Antibody variants against a RinA family phage transcriptional activator

The target, a RinA family phage transcriptional activator from Eubacteriales (residues unprefixed): MSKPRYDWWSYVKGMIRRYPELRRRYGALREGRLTADYSGMPRGGGDGRAVEGLAIRELPSTSQREYEAVRRAVETTEHYRNGQERLKVIELVLWKKTHNLQGAALQIPCHVDTAKVWHGDFIRLVASYYGLMDE

The starting antibody Fv (heavy chain H:, light chain L:, each numbered sequentially): VH: EVQLVQSGAEVKKPGESLKISCKGSGYTFTDYEIGWVRQMPGKGLEWMGDIDPYNSRTYYSEKFKVQVTISADKSISTAYLQWSSLKASDTAMYYCARWSDTSSDPIDYWGQGTLVTVSS VL: DIVMTQTPLSLSVTPGQPASISCRSSQSLQIPGLPIRLHWYLQKPGQSPQLLIYEADTRAEGVPDRFSGSGSGTDFTLKISRVEAEDVGVYYCMQSFTLPSTFGQGTKVEIK

Modelled complex:
């Protein structure tokens, strides 16, 4: 199956590779808002450290937009057929970087062509949620 | 030529166990997930669950996950749907189905169906 | 769960006339850059379902060109340009966007 070439491919892969760090940075802030009931609770509850390099809560920074795009892609992928296996490919190849696609396919296990499809699907999904794909 | 051939019709009483089968041929069995779809008399289609024969991983609809067990024996290219204790409400036609390996995941082939009748 | 709603539930058509079946999903089945996860099946009387259209608009192998699919987002349509006797049966849409996969209620097409 032939895929179109996209100028943003490497950028989105980089965004995915940063997700564990982005999740650490923004995941706690997001969890805190849900836990605090938000009875008028404002944006900068983290003493500015959680928002030091970011705009206030209503004006997300580039890094916060990247976090949200990858988080949504993870959530969507979890509900796909083979969702856990699809995310395992991403973990081994992009997050932990302990395997190439052939090695990840052996670990799942799955056929290497399947791992290639799942890898590409995730990249395009993140790109779509980030706003790099036409509707 | 891809074929999914199911075991024959069953007439059972409530409380009995049952295991029905679906044998795939004409393709590499472990390359495709096999699902089970229920059609109650005069009603539509309901997805019950799937198995990936490559790694034996199963996925169940929440509605069915405590009611049935899905399994496969890849050495004989066969998937199974089984009940430990049938109810009259299990009376239905049961289809096995092959999920395409494309990224959109349509069902591309269906078995002929197995009619299960559960009555006192 | 994604609810799939078909209209009409029953359709009686004079041979040679067109037929149109609508399928609506409770949430979008479309993400830009990915295939639309909406498929159509025909179950002829006494038979198993068979794949008719996949990815909203692509005919399965062997399906006559009088069948066409269209739509996007949450709204999808199956059209038969000239209904023939062999087209009688129940038509189902199905989404493969999220688990559990779900079907529409079915549309029964009969010849008048």

Nothing here is measured in an assay; all structures and effects on binding are a model's predictions.

1. Problem: L:Leu34 rests against target Arg124 and Leu125, and L:Thr98 against His79. Will L:L34H with L:T98D let the binder engage the target more strongly? Solution: No, far less strongly in the prediction, so the start remains the current lead. No reliable pose emerges. Greater polarity may spoil these packing contacts, but neither mutation can be blamed alone.

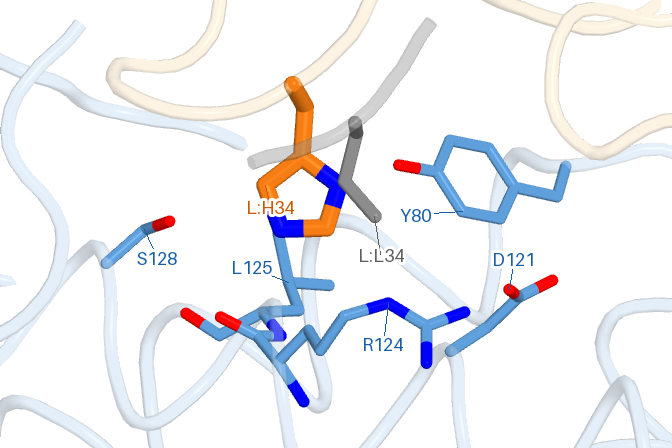
L:L34H near Tyr80, Asp121, Arg124 and Leu125, with the old side chain gray, the new one orange and target residues blue. Here and below, any dashes link polar atoms that lie close in one sampled model; some don't hold up in repeat predictions, and the text doesn't count them.

2. Problem: L:Arg37, in CDR-L1, lies against Tyr80 and close to the like-charged Arg86. Does L:R37K weaken binding? Solution: Yes, it is predicted to. The model cannot place this variant with confidence. Lysine keeps the charge, so arginine's flat guanidinium group may be what suits the Tyr80 ring.

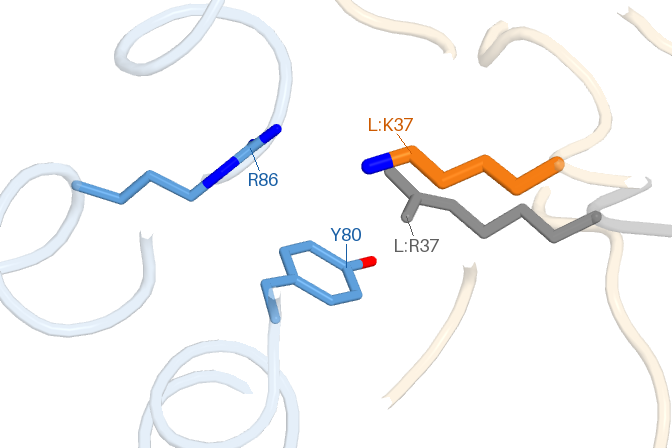
L:R37K beside Tyr80 and Arg86.

3. Problem: H:Glu33, in CDR-H1, forms a salt bridge with Arg81 and a hydrogen bond with Asn82. Determine whether binding rises after H:E33N. Solution: Yes, predicted binding rises sharply, and this variant becomes the current lead. Asparagine packs against Arg81 and keeps the Asn82 bond. Some contacts elsewhere go, while new hydrogen bonds join H:Asn55 to Glu85, H:Ser103 to Asp121 and L:Ser101 to Arg81. With H:Asp50 already pairing with Arg81, a neutral amide may relieve crowding of negative charge.

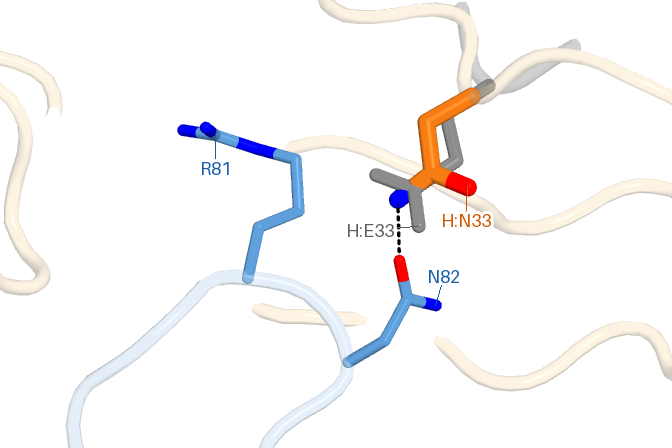
H:E33N beside Arg81 and Asn82.

4. Problem: H:Tyr54 covers Pro109, Cys110 and His111, while L:Leu99 touches Tyr80 and Arg81 and bonds backbone to backbone with His79. Up, down or flat: how does H:Y54S with L:L99I affect binding? Solution: Flat, as modelled, and neither is kept. Isoleucine preserves leucine's contacts. Serine reaches only Pro109 but hydrogen-bonds to its backbone, perhaps offsetting the lost ring.

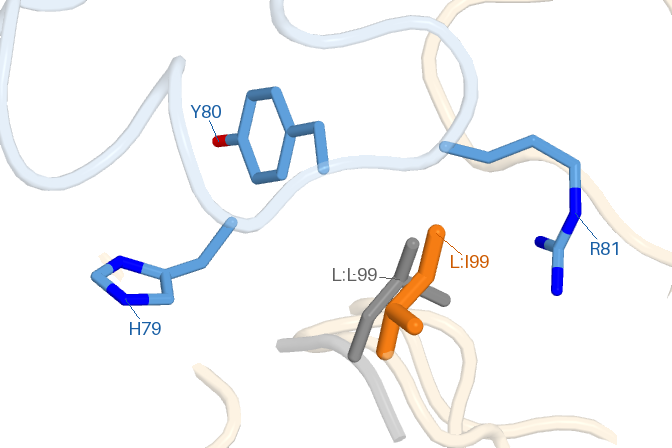
L:L99I with His79, Tyr80 and Arg81.

5. Problem: H:Asp50, in CDR-H2, sits against Arg81 in a salt bridge. Would H:D50T make the binder better? Solution: Probably not; it looks far worse in the prediction and is dropped. There is no dependable pose to inspect, but neutral threonine cannot form the salt bridge, which is likely an anchor.

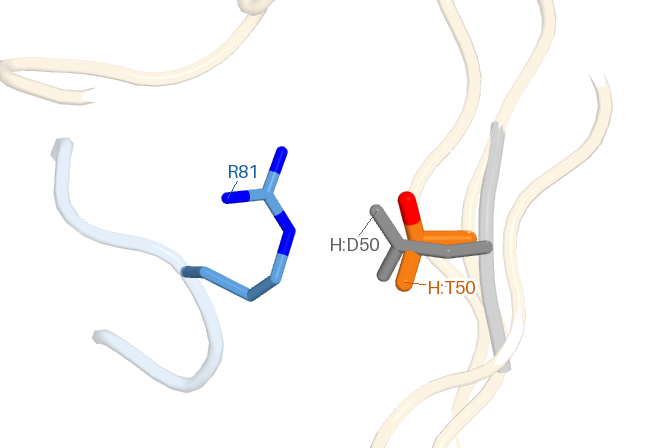
H:D50T near Arg81, overlaid on the earlier design's pose.

6. Problem: H:Tyr59, in CDR-H2, touches Asn82 and hydrogen-bonds to Glu85. Is binding lower or higher after H:Y59Q? Solution: Neither; computed binding is essentially the same, and tyrosine stays. Glutamine instead meets Arg81 and bonds to the Asn82 backbone, apparently an even trade.

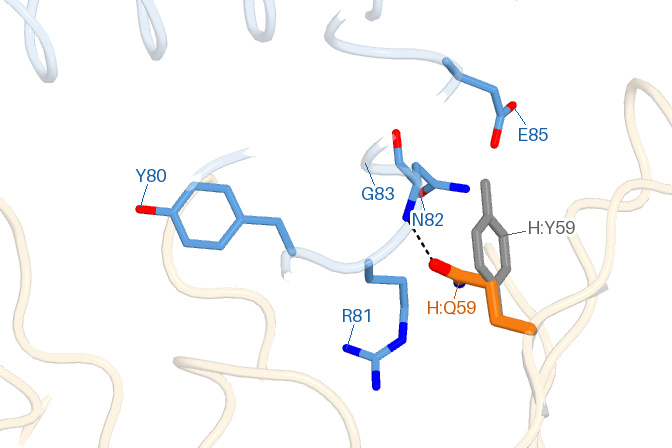
H:Y59Q near Arg81, Asn82 and Glu85.

7. Problem: In CDR-L3, L:Thr98 grazes His79, while L:Leu99 bonds to the His79 backbone and lies against Tyr80 and Arg81. Will L:T98E with L:L99P let the binder engage more strongly? Solution: No, far less strongly by prediction, and both are discarded. The model settles on no convincing arrangement. Proline lacks a backbone NH and could break the His79 bond, though the added acid may also contribute.

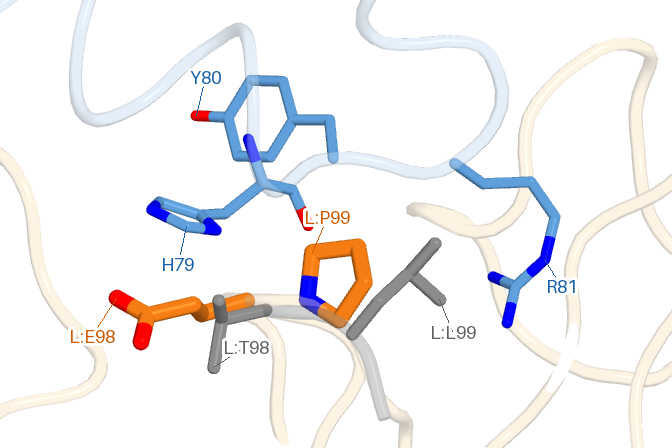
L:L99P and L:T98E near His79, Tyr80 and Arg81, overlaid on the earlier design's pose.

8. Problem: H:Asp52, in CDR-H2, hydrogen-bonds to Asn82 and lies near Glu85, another acid. Does H:D52N weaken binding? Solution: No, it strengthens predicted binding and joins H:E33N in the current lead. Asparagine bonds to Glu85 in place of Asn82. The likely benefit is that a side chain of nearly the same shape turns repulsion into a hydrogen bond.

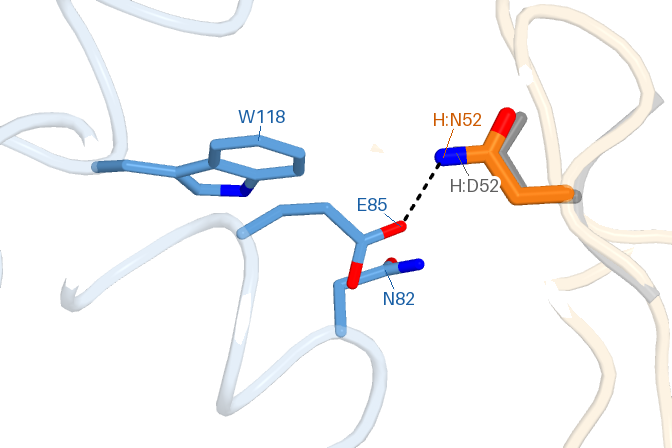
H:D52N with Asn82, Glu85 and Trp118.

9. Problem: H:Asp105, in CDR-H3, forms a salt bridge with Arg81, and L:Leu34 contacts Arg124 and Leu125. Determine whether binding rises after H:D105S with L:L34Y. Solution: No, modelled binding falls, and the current lead stands. Tyrosine retains the packing and bonds to the backbones of Asp121 and Leu125, but serine hardly reaches Arg81, and the H:Arg57 bridge to Glu85 disappears. Lost charge pairing may outweigh the new bonds, although the mutations are not tested separately.

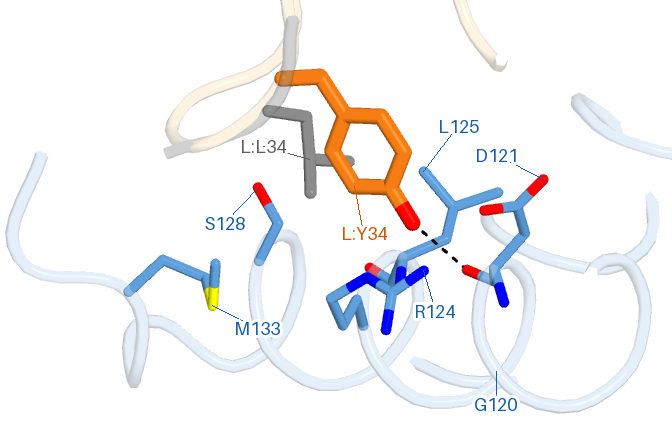
L:L34Y near Asp121, Arg124 and Leu125.

10. Problem: L:Arg37 still lies against Tyr80, near the positive Arg86. Would L:R37F make the binder better? Solution: Probably not; its prediction is worse, so arginine stays. Phenylalanine keeps the Tyr80 contact and removes the like-charge pairing, while elsewhere H:Arg57 loses its bridge to Glu85. The local contacts do not explain the decline. Since lysine also fares worse, the site may want both flatness and charge.

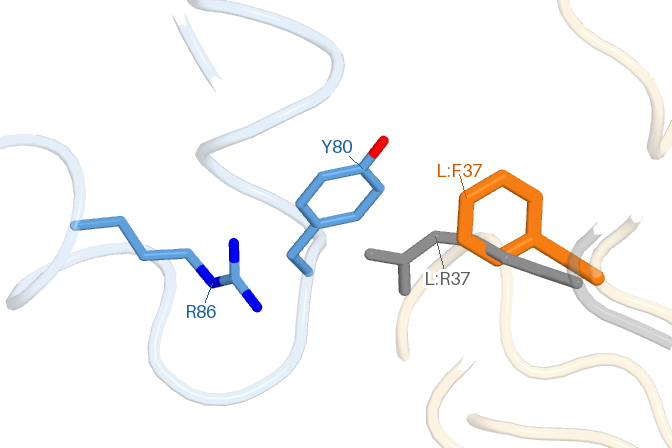
L:R37F beside Tyr80 and Arg86.

11. Problem: H:Asn33 touches Arg81 and hydrogen-bonds to Asn82. Up, down or flat: how does H:N33D affect binding? Solution: Down, as computed, so asparagine is retained. Aspartate keeps both contacts and adds a salt bridge to Arg81, but H:Asp50 no longer packs against that arginine, and H:Asn52 loses its Glu85 bond. Both acids trail asparagine here, suggesting that extra negative charge costs more than the bridge returns.

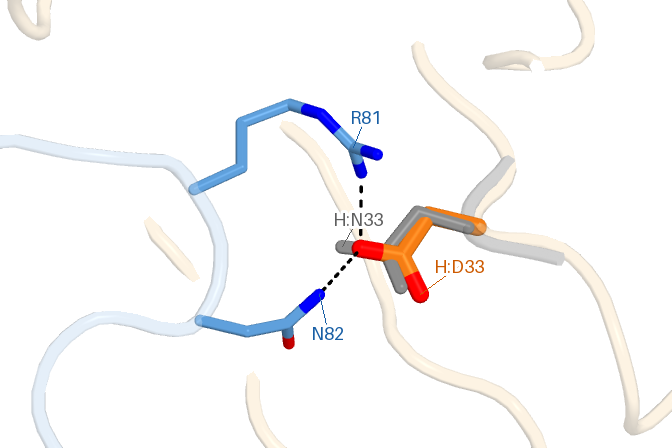
H:N33D beside Arg81 and Asn82.

12. Problem: L:Phe97 brushes His79 and Tyr80, while L:Leu99 holds the His79 backbone and contacts Tyr80 and Arg81. Is binding lower or higher after L:F97D with L:L99W? Solution: Much lower, the model predicts, and neither is carried forward. Without a trustworthy pose the cause is uncertain. Tryptophan may be too bulky for a site that accepts leucine or isoleucine, or aspartate may sit poorly beside the target's rings.

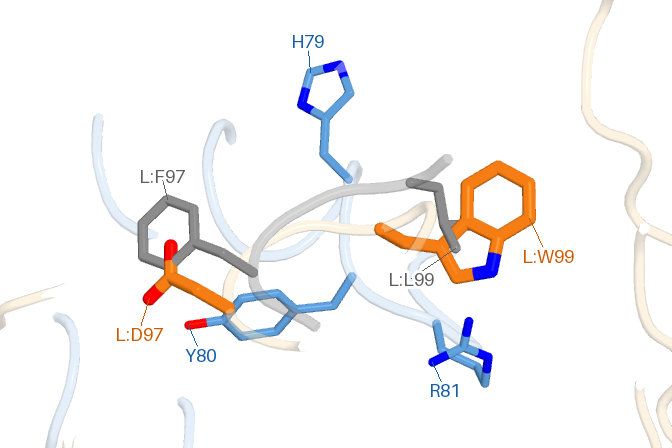
L:L99W and L:F97D near His79, Tyr80 and Arg81, overlaid on the earlier design's pose.

13. Problem: H:Asn55 touches Pro109 and hydrogen-bonds to its backbone and to Glu85, while H:Asp101, in CDR-H3, just reaches Val117. Will H:N55T with H:D101P let the binder engage more strongly? Solution: Yes, stronger binding is predicted, and both enter the current lead. Threonine keeps the Glu85 bond and packs against Glu85 and Ile108. Proline only skims Thr114, Val117 and Trp118. New packing, a stiffer loop or one less acid could each help, and this variant alone cannot distinguish them.

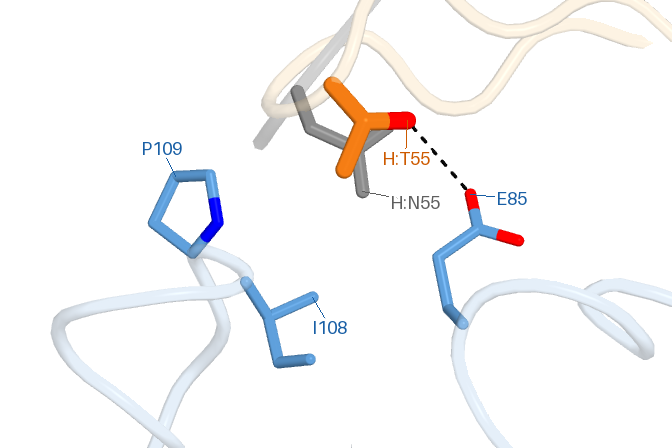
H:N55T with Glu85, Ile108 and Pro109.

14. Problem: H:Arg57, in CDR-H2, lies along Gln84 and Glu85, forming a salt bridge with the latter. Does H:R57L weaken binding? Solution: No, predicted binding looks unaffected, and the current lead is unchanged. Leucine touches both residues, and H:Tyr59 gains packing against Glu85. This salt bridge seems dispensable.

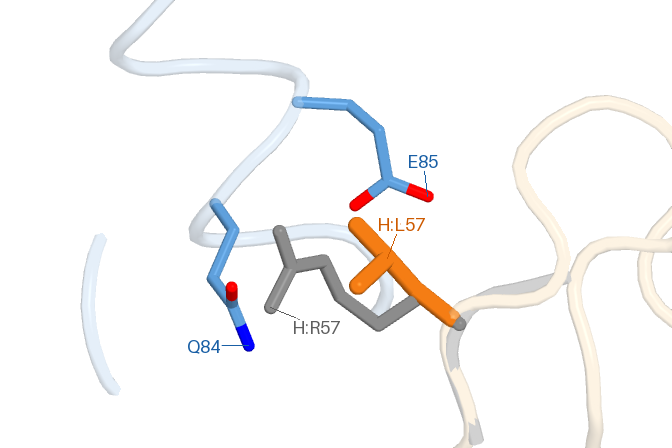
H:R57L beside Gln84 and Glu85.

15. Problem: H:Pro101 lightly contacts Thr114, Val117 and Trp118, as L:Phe97 does His79 and Tyr80. Determine whether binding rises after H:P101L with L:F97L. Solution: No, computed binding falls, and both are dropped. H:Leu101 settles against Thr114, and L:Leu97 remains in only slight contact. Salt bridges appear elsewhere, but H:Ser103 loses its Asp121 bond and H:Asp105 its packing against Arg81. CDR-H3 may shift without proline, though the light-chain mutation could share the blame.

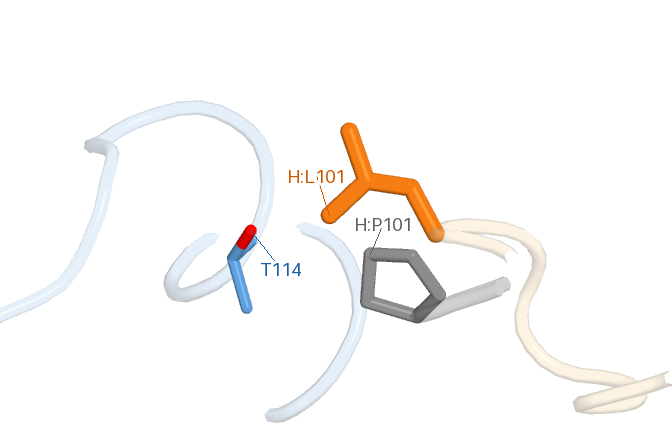
H:P101L next to Thr114.

16. Problem: H:Arg57 touches Gln84 and pairs with Glu85, while H:Tyr59 touches Asn82 and bonds to Glu85. Would H:R57S with H:Y59A make the binder better? Solution: Probably not; the prediction looks unchanged, and the current lead stays. Serine scarcely meets Glu85, and alanine makes no lasting contact. In keeping with variants 6 and 14, these side chains appear to contribute little.

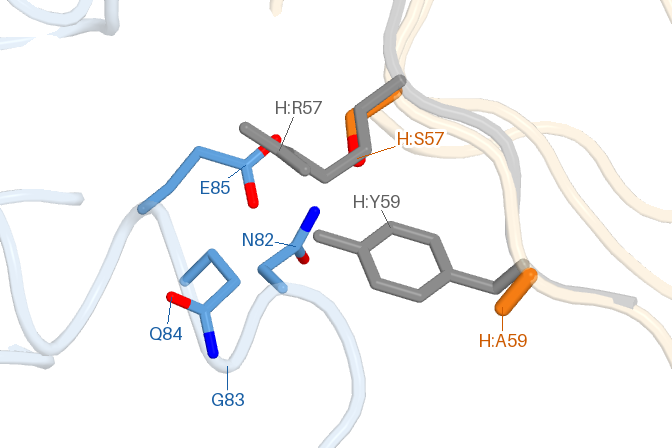
H:R57S and H:Y59A near Asn82, Gln84 and Glu85.

17. Problem: H:Thr55 hydrogen-bonds to Glu85 and rests against it and Ile108. Is binding lower or higher after H:T55N? Solution: Neither; modelled binding is essentially the same, and threonine stays. Asparagine keeps the hydrogen bond without the packing. Because this reversal leaves H:Pro101 in place, it points to H:D101P as the main source of the gain in variant 13.

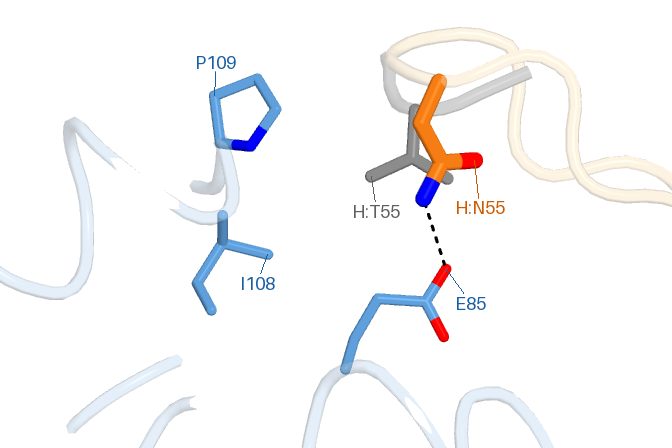
H:T55N with Glu85, Ile108 and Pro109.

The best design overall is variant 13, carrying H:E33N, H:D52N, H:N55T and H:D101P. It is predicted to bind far better than the start, with a confidently modelled interface.

Its sequence: VH: EVQLVQSGAEVKKPGESLKISCKGSGYTFTDYNIGWVRQMPGKGLEWMGDINPYTSRTYYSEKFKVQVTISADKSISTAYLQWSSLKASDTAMYYCARWSPTSSDPIDYWGQGTLVTVSS VL: DIVMTQTPLSLSVTPGQPASISCRSSQSLQIPGLPIRLHWYLQKPGQSPQLLIYEADTRAEGVPDRFSGSGSGTDFTLKISRVEAEDVGVYYCMQSFTLPSTFGQGTKVEIK

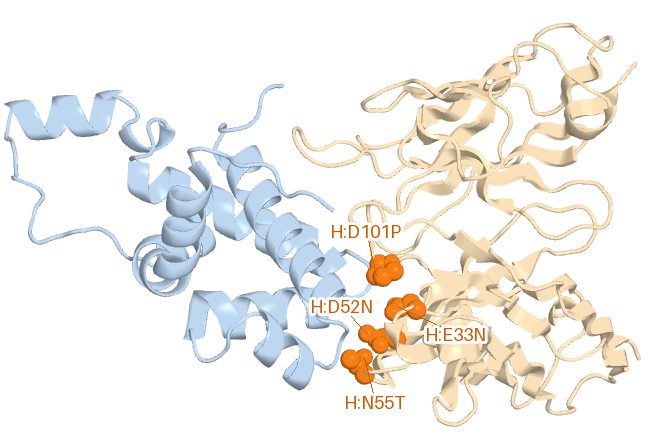
The whole final complex, with the target pale blue, the binder pale orange and side chains that differ from the start as orange spheres.

The predictions favor a binder centered on the target stretch from His79 to Glu85. Around Arg81, they favor aspartate at H:50 and probably H:105, but neutral asparagine at H:33, where either acid does worse despite forming a salt bridge. Facing Glu85, H:52 likewise prefers an amide to an acid. Proline suits H:101, perhaps by shaping the loop, since it makes little direct contact. H:55, H:57 and H:59 tolerate the substitutions tried.

On the light chain, the predictions favor arginine over lysine or phenylalanine at L:37, against Tyr80, and a medium aliphatic residue at L:99 that preserves the backbone bond to His79. On the weaker evidence of paired mutations, they also favor keeping leucine at L:34 against Arg124 and Leu125, and avoiding acids at L:97 and L:98 and proline or tryptophan at L:99.